# Side-chain replacements in an antibody Fv directed at a TF-B3 domain

The target is a TF-B3 domain-containing protein from rosids, possibly represented here by a single domain. Its site spans strands, loops and part of a helix, and is rich in charged residues.

Target sequence: MAIFSKILTKTDAEKRLSVPIKFLKSLPPFKSGHAVDFQAKDERGKVWTFQCSTRKKGRYKKPVLSKGWLAFANKKKLKVGDKIVFYKGRHQETEKPFYGVRVEREIKILGAVIGYMNP

Starting Fv: VH: EVQLVQSGAEVKKPGESLNISCKASGYSFTMHNIAWVRQLPGKGLEWMGIIYPGRLRTRYSPSFQGQVTISADKSISTAYLQWRSLKASDSAVYYCARNSLKISALDLWGRGTLVTVSS VL: QSVLTQPPSVSGAPGQRVTISCAGSSSNMGSRNGVYWYQQLPGTAPKLLIYGNDDRPSGVPDRFSGSKSGTSASLAITGLQAEDEADYYCQSRLDLFSTTQVFGTGTKVTVL

Predicted structure:
């Protein structure tokens, strides 16, 4: 079940991932009042630990993934225009819930989109 | 030291029962899974099944369903592979291996238990 | 359970590059399946060599590299050394939500 998806901006690919406020409802409660760590499994079976924290920007809360995000972005060589998808899954054998993360990338030849891949 | 210690070599006759063990040390037994892998003489690796020690759930390869029993005892960090009635074709080396929940790989292996079943 | 096909053997001289293919199907090596590689030296237990298509555990030299394209994966060994003479197995999962797995048929690497 998808939680959210977005097309990455430059800041998302290079620094931190902005996430919608409704994503917070899918996470465990913030332990410190400002942040929570969670784990997500990628399509290759590797578990990544991300920290979701809230930042004030003017009078708005702006939730971001900061700690752990750059390691993921660098490993996946994320680019502007890549699509990030976060979802919930459940292990069939254990019934244990988990968060999933995947990246969808356009494949282009001479500027034309000819397909998509998952890095 | 992080390791899996397997019980020693066995020489058995057809029709006999057998229980071989795999003791984990140096890590939290319930934080990872234990898989069993068979290697027939001169042949490749065959995945037999897996146990999730935290919930004591098992899954078997279809080829091994009903042929063996995989179990674990959390109090002594030990997994087991059991036969009710051995066949000569069960002569093989049996490995236990930790299936890491972090990378979904068999990242720690026991040394193997040689089982010889002959008349 | 040998649904991943590997060549039975490959060989190379010291210092050369060898590659080992691992051919699967969309059901066991599609876009959402990771591929793992194991080295088994003669008379020893297997050892994890590559996980998640191309990641190396600590202690595995960078002359070992993995890749995956479509339903096929490859292990490359550069700078081939005598101690690389071993059997090599690929592995995949049946799907992301299951830990049921399958090994490849195995490849013996011979150093000439």
């Amino acid at each position: 079940m998808a939680i959210f998806s977005k097309i990455l901006t430059k800041t998302d690919a290079e620094k931190r991932l902005s996430v919608p406020i409704k994503f917070l409802k899918s996470l465990p409660p913030f332990k410190s009042g400002h942040a929570v760590d969670f784990q997500a499994k990628d399509e290759r079976g590797k578990v990544w630990t991300f920290q979701c924290s809230t930042r004030k920007k003017g009078r708005y809360k702006k939730p971001v993934l900061s700690k752990g995000w750059l390691a993921f972005a660098n490993k996946k060589k994320l680019k502007v225009g890549d699509k990030i998808v976060f979802y919930k899954g459940r292990h069939q054998e254990t019934e244990k819930p988990f968060y999933g993360v995947r990246v969808e990338r356009e494949i282009k030849i001479l500027g034309a989109v000819i397909g998509y891949m998952n890095p | 030291e992080v390791q899996l210690v397997q019980s020693g070599a066995e020489v058995k006759k057809p029709g006999e029962s057998l229980n071989i063990s795999c003791k984990a040390s140096g890590y939290s037994f319930t934080m990872h899974n234990i898989a069993w892998v068979r290697q027939l003489p001169g042949k490749g690796l065959e995945w037999m099944g897996i146990i999730y020690p935290g919930r004591l759930r098992t899954r078997y390869s279809p080829s091994f369903q009903g042929q063996v029993t995989i179990s674990a005892d959390k109090s002594i960090s030990t997994a087991y592979l059991q036969w009710r009635s051995l066949k000569a074709s069960d002569s093989a080396v049996y490995y236990c291996a930790r299936n890491s929940l972090k990378i979904s790989a068999l990242d720690l292996w026991g040394r193997g238990t040689l089982v010889t079943v002959s008349s | 359970q040998s649904v991943l096909t590997q060549p039975p053997s490959v060989s190379g001289a010291p210092g050369q590059r060898v590659t080992i293919s691992c051919a699967g199907s969309s059901s066991n090596m599609g876009s959402r399946n990771g591929v793992y590689w194991y080295q088994q030296l003669p008379g020893t237990a297997p050892k994890l060599l590559i996980y998640g298509n191309d990641d190396r555990p600590s202690g595995v030299p960078d002359r070992f590299s993995g890749s995956k394209s479509g339903t096929s994966a490859s292990l490359a060994i550069t700078g081939l050394q005598a101690e690389d003479e071993a059997d090599y197995y690929c592995q995949s999962r049946l799907d992301l939500f299951s830990t049921t797995q399958v090994f490849g048929t195995g490849t013996k690497v011979t150093v000439l």

All structures and binding effects described here are computed predictions, not measurements. Binder residues carry H: (heavy chain) or L: (light chain), and target residues have no prefix. Numbering runs sequentially along each chain, without an antibody scheme. Each mutant is made from, and compared with, the best design so far.

## Mutant 1: H:K102N

H:Lys102, in CDR-H3, forms a backbone-to-backbone hydrogen bond with Val47. With asparagine, predicted affinity is about the same, and the starting design stays. The bond persists, probably because it needs neither side chain.

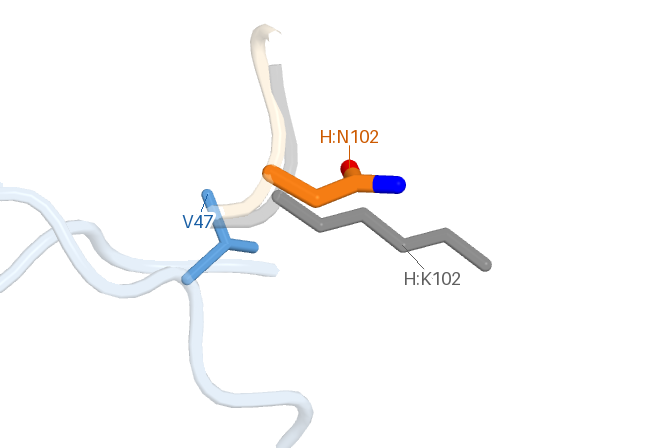
H:K102N beside Val47, with the old side chain gray, the new one orange and the target blue. In every panel, a dashed line is a polar contact in that particular model; the text counts only contacts that most of the models share.

## Mutant 2: H:G54D

Aspartate replaces H:Gly54, a CDR-H2 residue with no stable target contact. Predicted affinity increases, and the replacement is kept. H:Asp54 forms a salt bridge with Lys96, the likely source of the gain. Elsewhere, L:Arg93 no longer lies near the similarly charged Lys41.

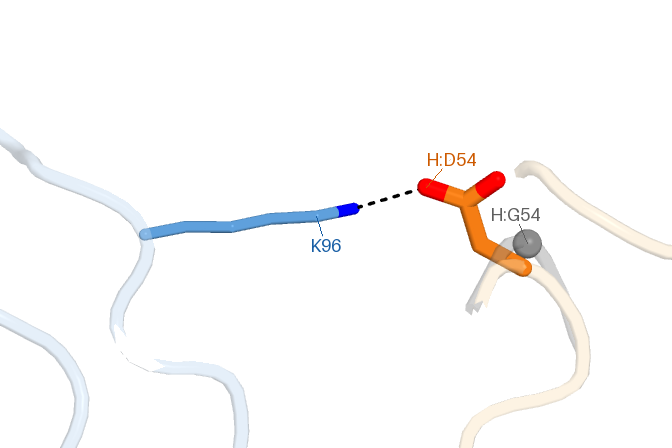
H:G54D with Lys96.

## Mutant 3: L:G52N

L:Gly52, in CDR-L2, hydrogen-bonds to Arg44 through its backbone. The asparagine mutant comes out far behind in the prediction and is discarded. It cannot be placed reliably on the target, so its contacts are unknown. Such a close backbone approach may leave little room for a side chain.

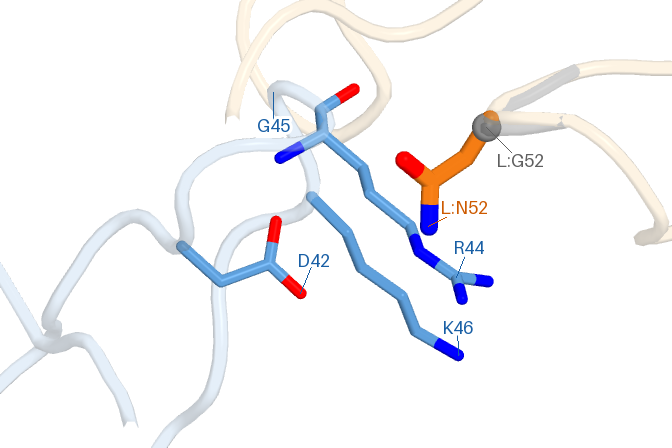
L:G52N overlaid on the earlier design's pose, near Asp42, Arg44, Gly45 and Lys46.

## Mutant 4: H:S104D

H:Ser104, in CDR-H3, rests against Gly45 and hydrogen-bonds to its backbone and to Lys41. Aspartate is inferior by the score, so serine stays. The model settles on no dependable arrangement. Although a carboxylate could pair with lysine, it is bulkier than a hydroxyl and cannot donate a hydrogen bond, which may matter beside Gly45.

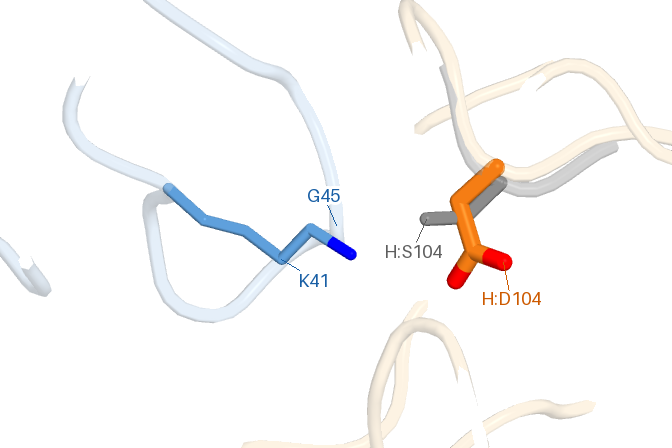
H:S104D overlaid on the earlier design's pose, with Lys41 and Gly45.

## Mutant 5: H:L101Y

H:Leu101, in CDR-H3, only grazes Lys41 and Val47. Tyrosine comes out ahead in the prediction and is carried forward. It packs against both residues, suggesting that the broad ring reaches the valine and the lysine's hydrocarbon stem better than leucine does.

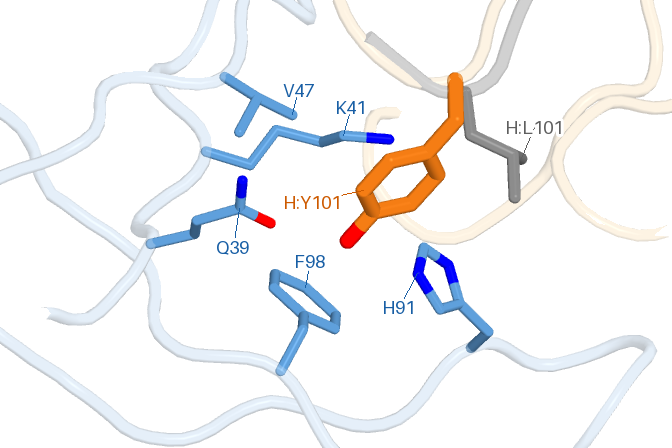
H:L101Y among Gln39, Lys41, Val47, His91 and Phe98.

## Mutant 6: L:L96S

L:Leu96, in CDR-L3, lies against Lys41 and Glu43. Serine leaves the score essentially level and is not adopted here. It touches Glu43 but loses Lys41, so leucine's extra packing appears to contribute little.

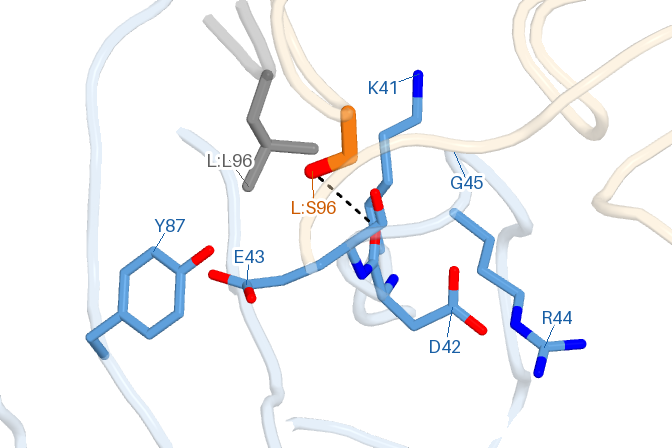
L:L96S with nearby residues, including Lys41, Glu43 and Tyr87.

## Mutant 7: H:L56G, H:K102N, L:L96S and L:T99P

Two earlier replacements return, at H:Lys102 (backbone-paired with Val47) and L:Leu96 (against Lys41 and Glu43). Glycine also replaces H:Leu56 of CDR-H2, which has no regular partner, and proline replaces L:Thr99 of CDR-L3, whose backbone hydrogen-bonds to Glu93. The combination is superior by the score, and all four are kept.

H:Asn102 retains the Val47 bond, while H:Gly56 and L:Ser96 make no lasting contact. L:Pro99 packs against Glu93 in place of the hydrogen bond, and H:Tyr101 gains packing and a hydrogen bond with His91. Altered loop shapes may seat the tyrosine better, but no single replacement can be credited.

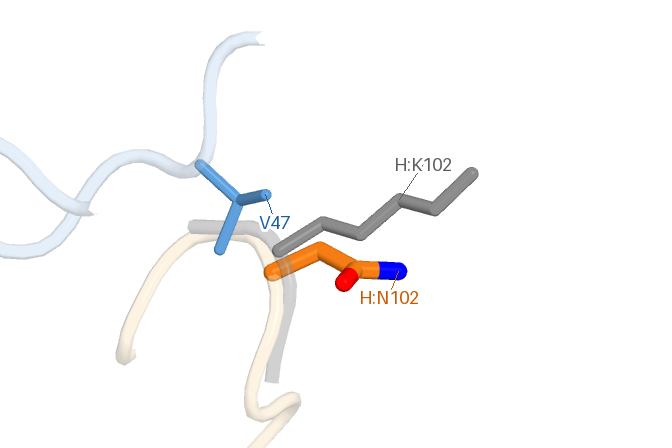
H:K102N with Val47.

## Mutant 8: L:F97L

L:Phe97, in CDR-L3, packs against Tyr87, Gly89 and Phe98 in the starting design, but has no persistent contact in the best design so far. Leucine ties in the prediction and is not retained. It is equally disengaged, which probably explains the tolerance.

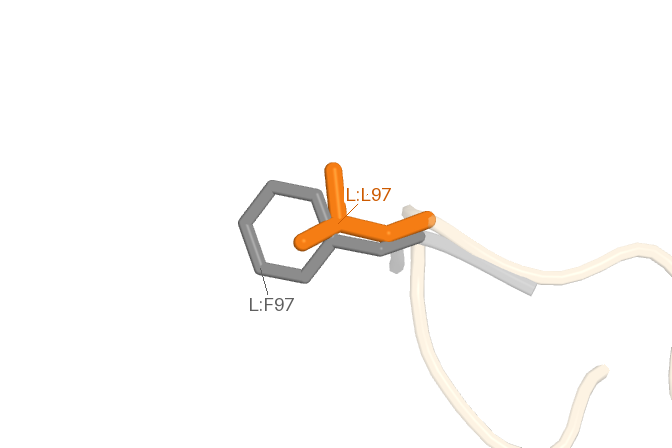
L:F97L, with no target residue close enough to draw.

## Mutant 9: H:M31K

H:Met31, in CDR-H1, does not consistently touch the target. Predicted affinity holds steady with lysine, and methionine stays. The added charge finds no partner.

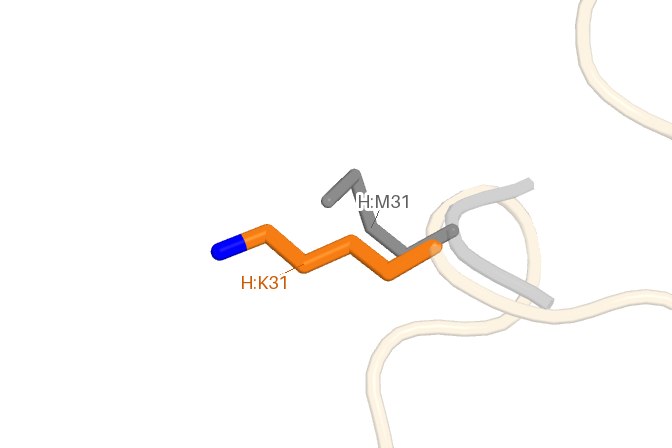
H:M31K, with no target residue within drawing range.

## Mutant 10: L:D55N

L:Asp55, in CDR-L2, forms salt bridges with Lys46 and Lys75. With asparagine, predicted affinity decreases sharply, and the mutant is dropped. The amide keeps only a hydrogen bond to Lys75, and Arg44 loses its links to L:Gly52 and L:Asp54. New hydrogen bonds, from H:Arg57 to Gln92 and L:Ser31 to Arg44, apparently do not compensate. Since the two side chains are similar in size, the lost charge is the likely cause.

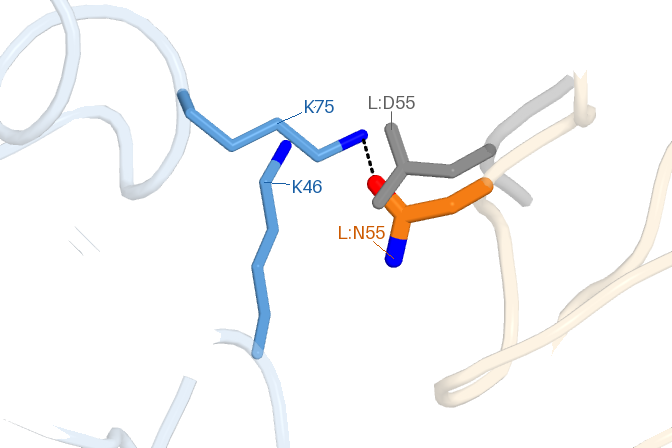
L:D55N with Lys46 and Lys75.

## Mutant 11: H:Y52L

H:Tyr52, in CDR-H2, packs against Glu93 and Thr94. Leucine comes out behind in the prediction and is rejected. It touches the same residues, so the contacts alone do not explain the loss. A flat ring may cover this loop better than a branched chain.

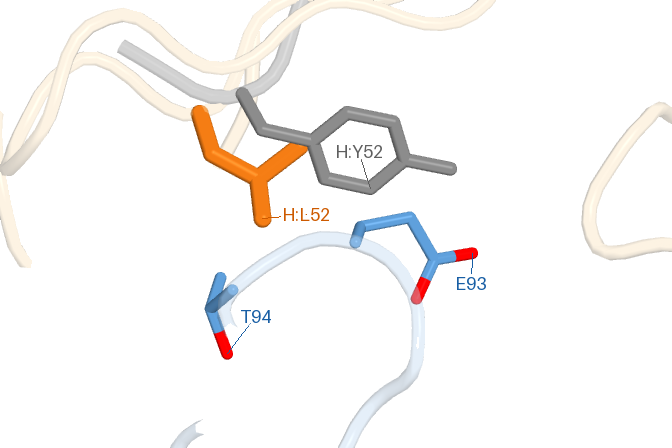
H:Y52L beside Glu93 and Thr94.

## Mutant 12: L:G34V

Valine replaces L:Gly34 of CDR-L1, which has no sustained target contact. Predicted affinity increases, making this the best design so far. L:Val34 packs against Arg44, and H:Asp54 adds packing against Lys96. These gains seem to outweigh the loss of L:Arg32 packing against Glu43 and of the L:Tyr36 hydrogen bond to the Arg44 backbone.

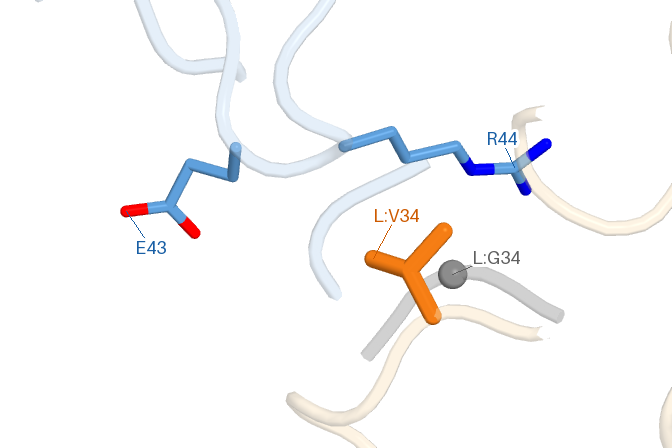
L:G34V with Glu43 and Arg44.

## Mutant 13: L:F97L

Leucine again replaces L:Phe97, which now brushes Gln92. The two designs score about equally, and phenylalanine remains. Leucine makes no stable contact, suggesting that the glancing one is dispensable.

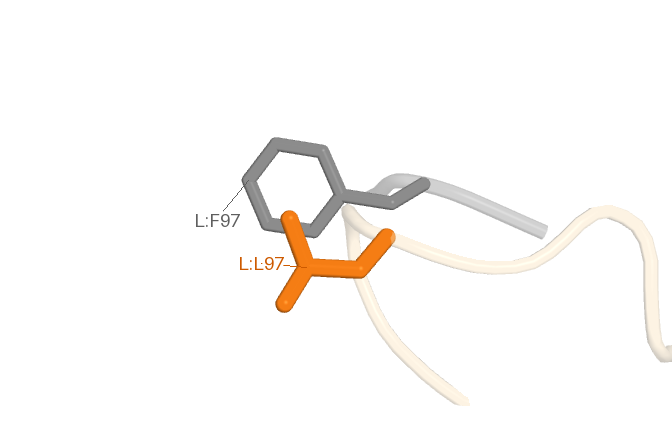
L:F97L, with no target residue near enough to show.

## Mutant 14: H:Y101F, H:I103N, L:D55G and L:P99V

H:Tyr101 packs against Lys41, Val47 and His91, hydrogen-bonding to His91 and, through its backbone, to Lys41. Nearby H:Ile103 skims Gly45 and Lys46, L:Asp55 pairs with Lys75, and L:Pro99 rests on Glu93. The mutant replacing all four is far inferior by the score, and none of its changes is kept.

No trustworthy complex emerges. Removing the L:Asp55 charge is a plausible contributor, given L:D55N, as is losing the tyrosine hydroxyl, but the effects cannot be separated.

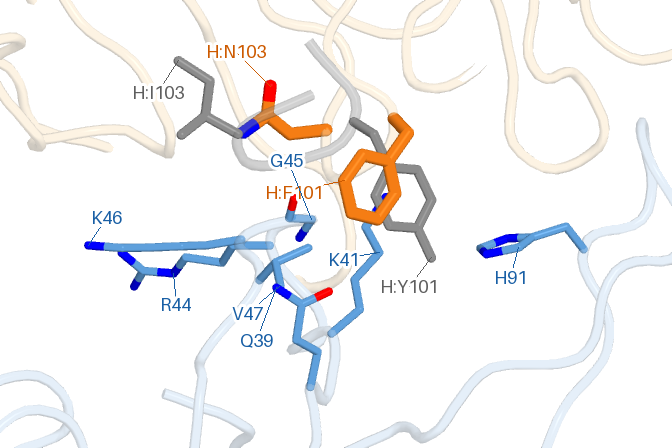
H:Y101F and H:I103N overlaid on the earlier design's pose, near residues including Lys41, Gly45, Lys46, Val47 and His91.

## Mutant 15: L:G52L

Leucine replaces L:Gly52, whose backbone still bonds to Arg44. Predicted affinity decreases steeply, and glycine stays. L:Leu52 packs against Arg44 and Lys46, but the backbone bond is gone. With both a polar and a nonpolar replacement faring poorly, this position probably needs glycine's small size or backbone freedom.

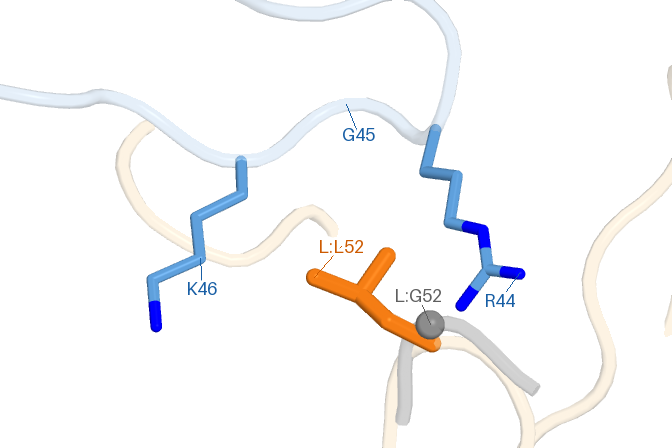
L:G52L with Arg44, Gly45 and Lys46.

## The final design

The best design overall is mutant 12, which comes out far ahead of the start in the prediction and has a confidently modelled interface. It carries H:G54D, H:L56G, H:L101Y, H:K102N, L:G34V, L:L96S and L:T99P.

Final Fv: VH: EVQLVQSGAEVKKPGESLNISCKASGYSFTMHNIAWVRQLPGKGLEWMGIIYPDRGRTRYSPSFQGQVTISADKSISTAYLQWRSLKASDSAVYYCARNSYNISALDLWGRGTLVTVSS VL: QSVLTQPPSVSGAPGQRVTISCAGSSSNMGSRNVVYWYQQLPGTAPKLLIYGNDDRPSGVPDRFSGSKSGTSASLAITGLQAEDEADYYCQSRLDSFSPTQVFGTGTKVTVL

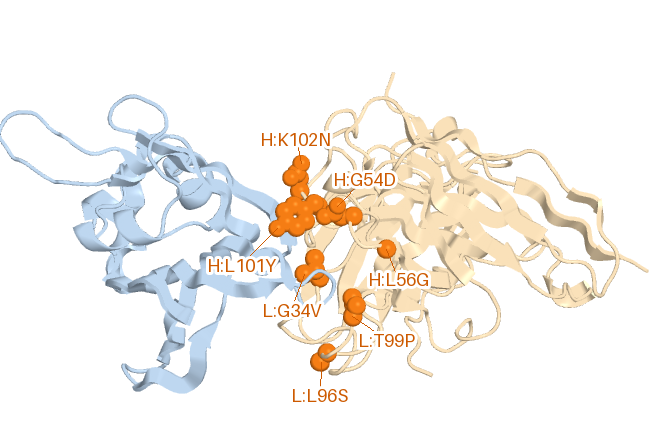
The final complex, with the target pale blue, the binder pale orange and side chains that differ from the start as orange spheres.

## What this target wants from a binder

The predictions favor carboxylates facing the target's basic residues: H:Asp54 at Lys96 and L:Asp55 at Lys75. L:Asp54 also bridges to Arg44 and Lys75, although no mutant tests it. They favor tyrosine at H:101, against Lys41, Val47 and His91, and at H:52, over Glu93 and Thr94, along with a compact nonpolar side chain at L:34 beside Arg44.

H:102 contacts Val47 through its backbone and accepts lysine or asparagine, while H:31, L:96 and L:97 tolerate the replacements tried. Other backbone contacts appear to need small residues, namely glycine at L:52 and serine at H:104. The predictions disfavor aspartate at H:104 and leucine at H:52, and weigh most heavily against adding a side chain at L:52 or neutralizing L:Asp55.